How does a binder grip a protein surface where greasy side chains sit among charged and polar ones? The site here mixes isoleucines and a leucine, which favor being covered, with asparagine, glutamate and lysine, which need water or a polar partner. It belongs to a GIY-YIG domain-containing protein from Eubacteriales, possibly shown as just one domain, and the binder is a nanobody. Every structure and binding effect described here is computed rather than measured.

Target sequence: MRDKIIRINWNKACLLDEAIASELSNTQGLYYISRVFGNKETSLYLGIATKNNTIRHRLIGHRDSWLRRYRGKIYIRIGHVIYPIKPDSSIIDHAESAILYEQSAVFYKNTSKTKSYSYKDLYRIENEGDIFELKPIIRMHDQE

Starting nanobody: EVQLVESGGGLVQAGGSLRLSCVASGITLSKTYMAWYRQPPGNERDWVATIYRGDTAYADSVKGRFTVSRDNAKNTLYLQMNSLEPEDTATYYCWDIFNNIWGQGTLVTVSS

Numbering runs sequentially along each chain, without an antibody scheme. Each mutant is built on and compared with the template, the best design so far. CDR1, CDR2 and CDR3 are the nanobody's binding loops.

Problem: What happens when the nanobody takes Y33W in CDR1 together with Y58G in CDR2?

Solution: The modelled interface deteriorates, and the template stays. Y33 packs against the target's I82 and I85 and hydrogen-bonds to the I85 backbone, while the backbone of Y58 bonds to target K86. The mutant has no reliable pose. Tryptophan adds bulk and lacks the hydroxyl, and glycine loosens the chain, so either edit could be responsible.

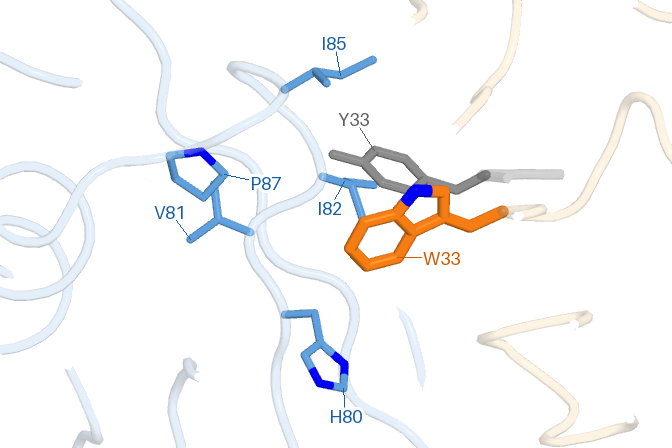
Y33W near target H80, V81, I82, I85 and P87, with the old side chain gray, the new one orange and target residues blue. Each close-up shows one of several predicted models, with close polar atoms joined by dashes; the discussion ignores those that don't recur across predictions.

Problem: How does D55L, a swap of acid for hydrocarbon in CDR2, fare?

Solution: It makes the modelled interface worse and is dropped. D55 lies against target I85, which might seem to invite leucine, yet the mutant cannot be placed with confidence. Aspartate often stabilizes turns, so it may be shaping the loop.

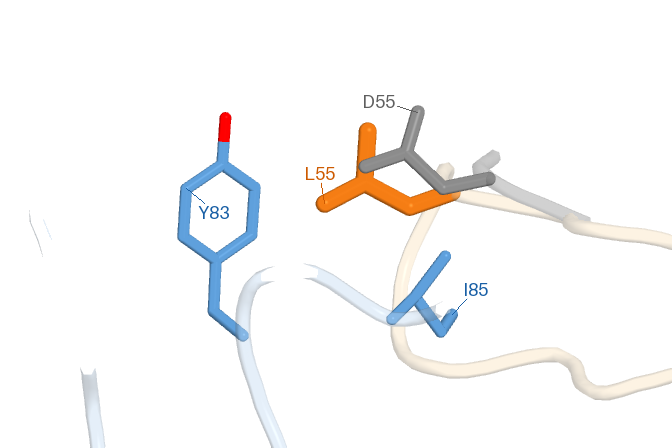
D55L beside target Y83 and I85.

Problem: What does N100P do in CDR3?

Solution: Deterioration of the modelled interface follows, leaving the template unchanged. N100 rests on L24 in a target helix, whereas the proline mutant finds no dependable position. Proline removes the side-chain amide and restricts the backbone, and either could disturb this loop.

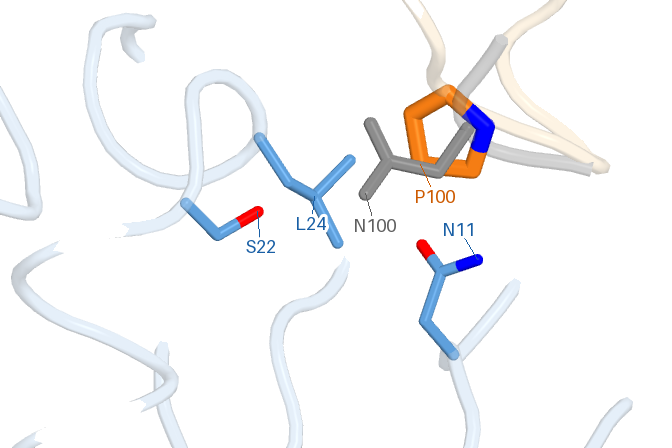
N100P laid onto the template's pose, with target N11, S22 and L24.

Problem: What comes of Y52M in CDR2?

Solution: The modelled interface suffers, so tyrosine stays. Y52 only grazes target I82 and I85, but with methionine the binding arrangement becomes uncertain. Such light contact explains little, though a rigid ring may support its neighbors better than a flexible chain does.

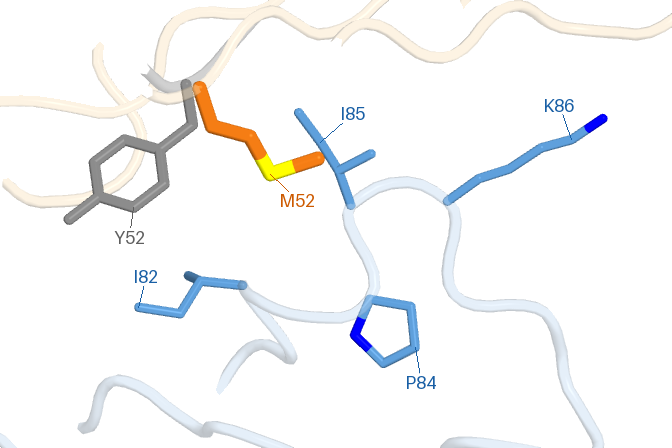
Y52M laid onto the template's pose, with target I82, P84, I85 and K86.

Problem: What is the effect of I51T, also in CDR2?

Solution: The modelled interface improves greatly, and this mutant becomes the template. Isoleucine and threonine both merely brush target I85, and the contact changes lie elsewhere. The nanobody's Y52 now packs on target I82, its W95 trades target H80 for E23, and its I97 gains a backbone hydrogen bond to target N11. Y33 loses its bond to the I85 backbone. The smaller, more polar threonine probably acts indirectly, letting the loops settle differently.

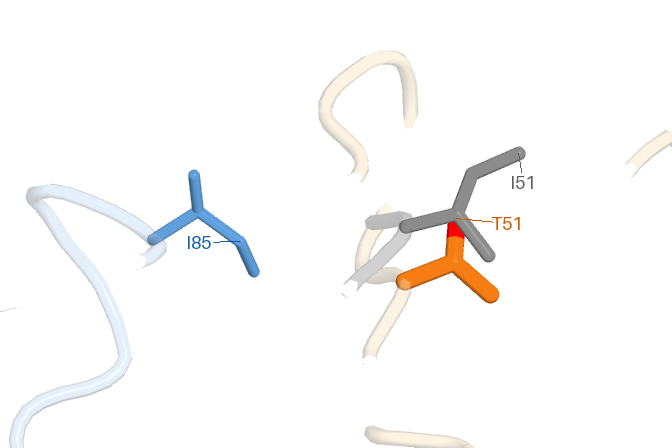
I51T near target I85.

Problem: How does the nanobody respond to A57S in CDR2 with W95R in CDR3?

Solution: The modelled interface deteriorates sharply, and neither edit is kept. A57 nestles against target I85 and K86, and W95 spreads across target E23, L24 and T27. No trustworthy pose remains. Arginine could in principle pair with E23, but it gives up a broad ring, while serine brings polarity next to an isoleucine. Their effects cannot be separated.

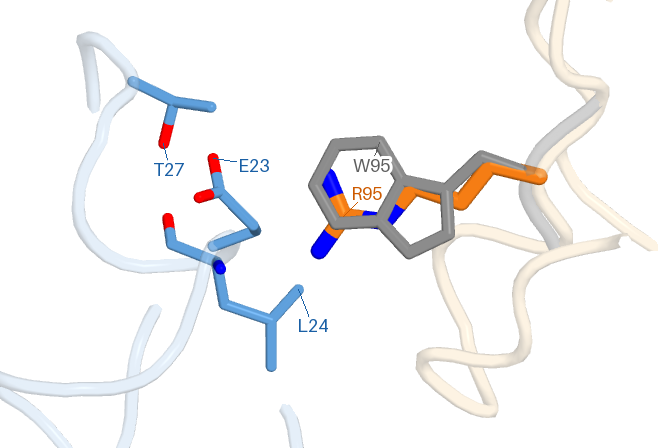
W95R laid onto the template's pose, with target E23, L24 and T27.

Problem: What does Y33V do in CDR1?

Solution: A large deterioration in the modelled interface rules it out. In this template Y33 packs on target I82, and with valine the model settles on no clear pose. Although valine is hydrophobic, it is probably too short to replace a flat ring here.

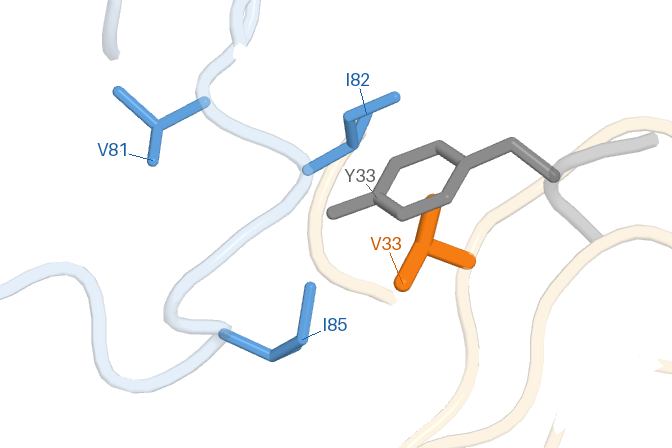
Y33V near target V81, I82 and I85.

Problem: What follows from F98L in CDR3?

Solution: The modelled interface is much worse, and phenylalanine remains. F98 lies across the target's strand residues N9 and I82, and its backbone hydrogen-bonds to target N11. The leucine mutant lacks a convincing pose, which suggests that this spot needs a particular shape as well as hydrophobicity.

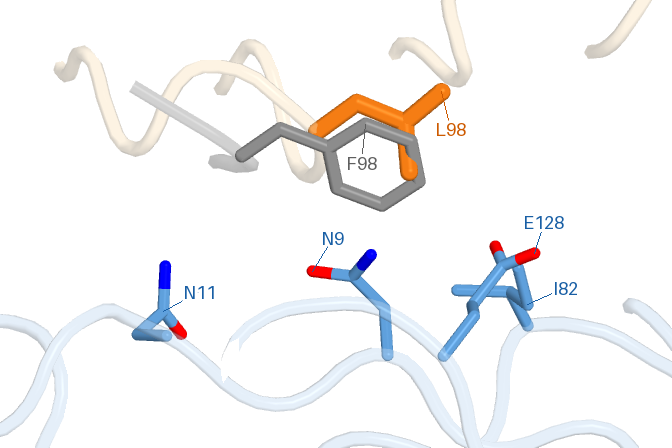
F98L among target N9, N11, I82 and E128.

Problem: What happens with L29V in CDR1 and Y58L in CDR2 together?

Solution: The pair improves the modelled interface, and both edits enter the template. Position 29 has no consistent target contact before or after. Y58 has none by this stage either, and L58 only skims target K86. These contacts do not account for the gain, and neither edit can be credited alone.

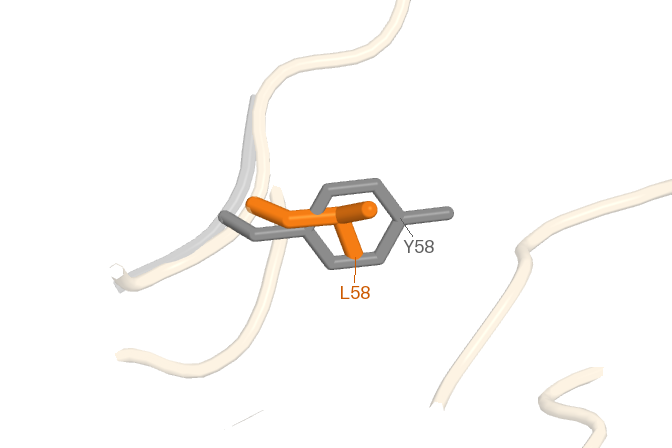
Y58L, with no target residue close enough to be drawn.

Problem: How does Y33H fare in CDR1?

Solution: The modelled interface improves, so H33 is carried forward. In the outgoing template, Y33 packs on target I82 and I85 and hydrogen-bonds to the backbone of target V81. Histidine keeps only the I82 packing, so the gain does not come from added contacts at this position. A compact ring may fit best, which would agree with the setbacks for valine and for the pair containing tryptophan.

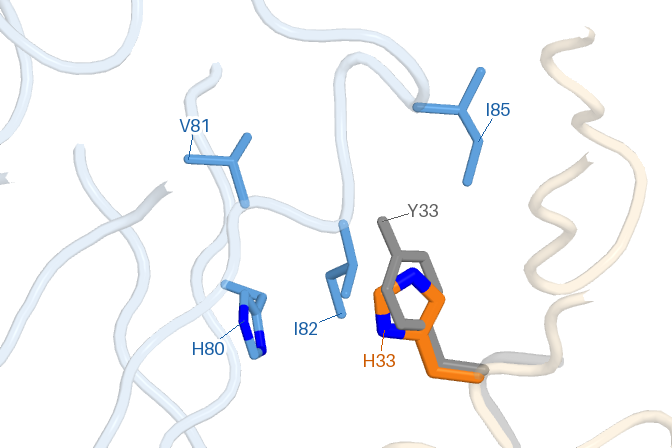
Y33H near target H80, V81, I82 and I85.

Problem: What do I97L and F98Y, neighbors in CDR3, do together?

Solution: The modelled interface deteriorates badly, and the template stands. Both original residues hydrogen-bond to target N11 through their backbones, and F98 also covers target N9 and I82. The mutant's placement is unreliable. Shifted branching at 97 might misalign the backbone, or the added hydroxyl at 98 might be hard to accommodate.

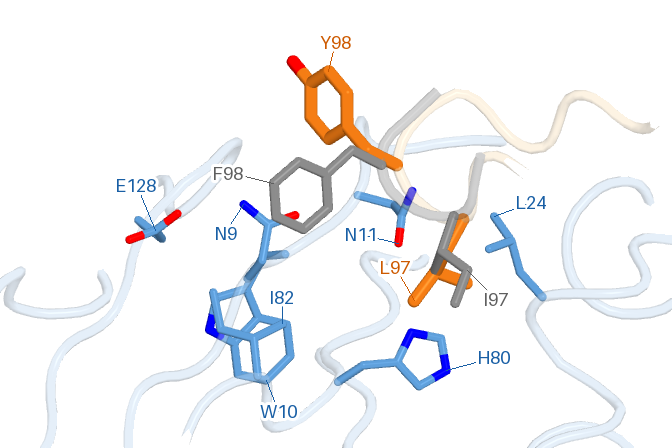
F98Y and I97L laid onto the template's pose, with target N9, W10, N11, L24, H80, I82 and E128.

Problem: What is the result of I97V with N100I, both in CDR3?

Solution: This pair is discarded after a steep decline in the modelled interface. I97 provides its backbone bond to target N11, and N100 now hydrogen-bonds to target S22 as well as packing on L24. The mutant yields no credible pose. An isoleucine side chain cannot hydrogen-bond, a plausible cost, but the shortening at 97 may also matter.

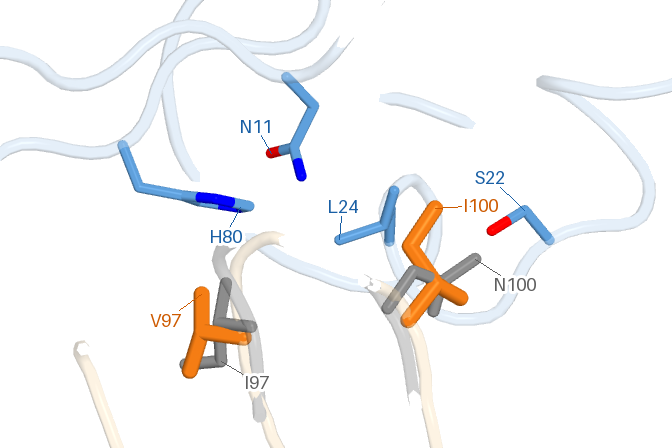
N100I and I97V laid onto the template's pose, with target N11, S22, L24 and H80.

Problem: What does F98P do in CDR3?

Solution: The modelled interface deteriorates, so the edit is not adopted. Proline keeps the packing on target N9 and the backbone bond to target N11, presumably through its carbonyl, but loses target I82. Covering I82 therefore looks like part of phenylalanine's value. Proline retains a pose where leucine, on an earlier template, does not, so size alone seems an incomplete explanation.

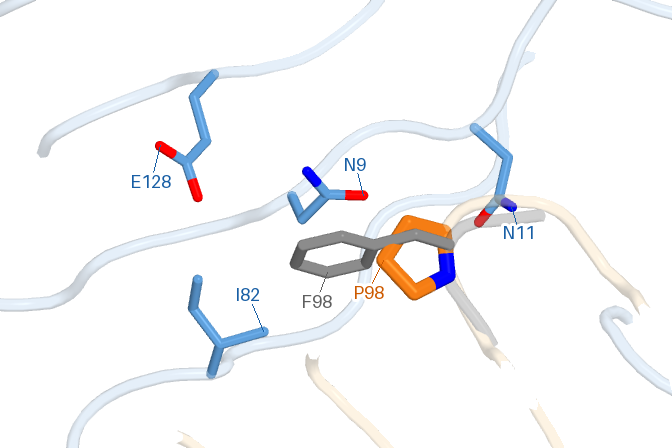
F98P among target N9, N11, I82 and E128.

Problem: How does L58V play out in CDR2?

Solution: The modelled interface worsens markedly, and leucine is retained. L58 makes only glancing contact with target K86, yet the valine mutant cannot be positioned reliably. That contact hardly explains so large an effect. Branching next to the backbone may change the local conformation.

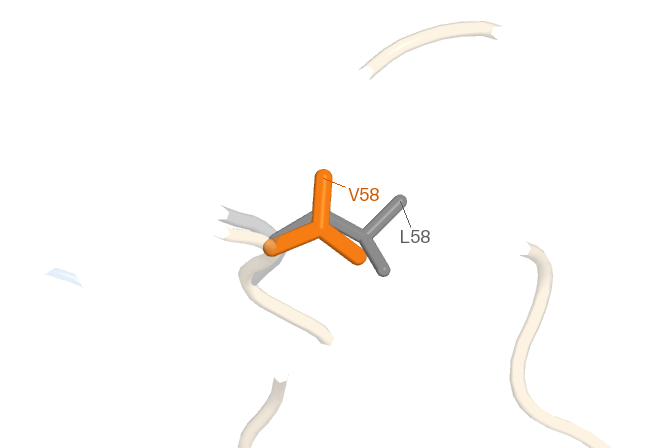
L58V laid onto the template's pose, with no target residue close enough to be drawn.

Problem: What comes of I97E in CDR3?

Solution: A severe deterioration of the modelled interface leaves the template as it is. I97 bonds to target N11 through its backbone, which glutamate could also do, but no well-defined pose emerges. The isoleucine side chain may hold that backbone in place, and a charge may be costly near target L24.

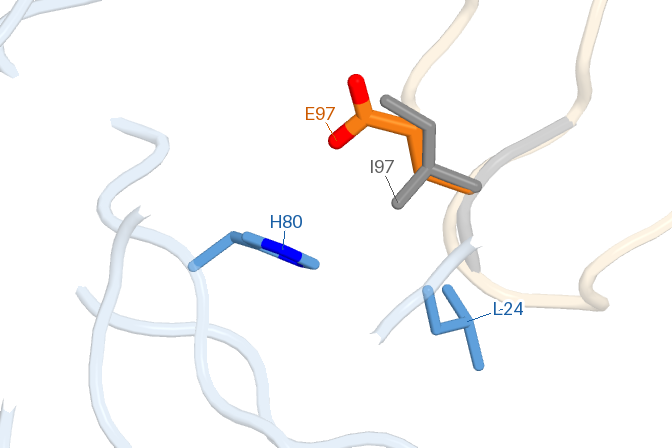
I97E laid onto the template's pose, with target L24 and H80.

The best design overall carries L29V, Y33H, I51T and Y58L. Its modelled interface is greatly improved over the start and is predicted with confidence.

Final nanobody: EVQLVESGGGLVQAGGSLRLSCVASGITVSKTHMAWYRQPPGNERDWVATTYRGDTALADSVKGRFTVSRDNAKNTLYLQMNSLEPEDTATYYCWDIFNNIWGQGTLVTVSS

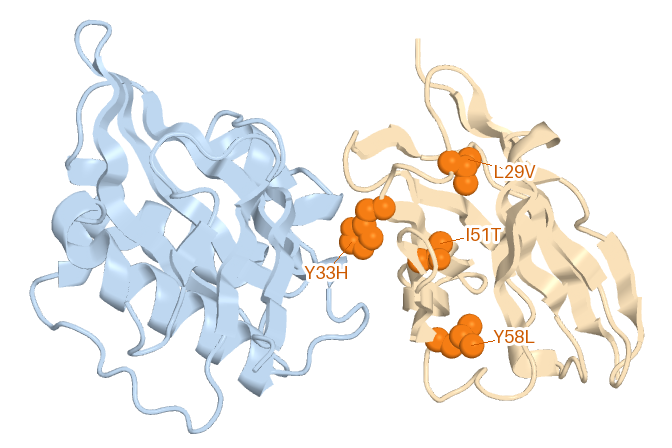
The whole final complex, with the target pale blue, the nanobody pale orange and the side chains that differ from the start as orange spheres.

For this target, the predictions favor rings around its I82: the nanobody's compact H33, Y52 and F98, which also covers target N9. Target I85 is met by the small side chains of T50, D55 and A57. Target K86 lies against A57 and the framework's W47, although the nanobody's K63 leaves a like charge nearby. On the target's helix, W95 spans E23, L24 and T27, with W102 also on E23. The polar contacts come from N100, bonding to target S22, and from the backbones of I97 and F98, bonding to target N11.

The predictions also favor threonine at 51 and leucine over valine at 58, though both scarcely reach the target. They argue against valine at 33, methionine at 52, leucine at 55, glutamate at 97, leucine or proline at 98, and proline at 100. Support for keeping A57 and W95 is less direct, because they are only edited together.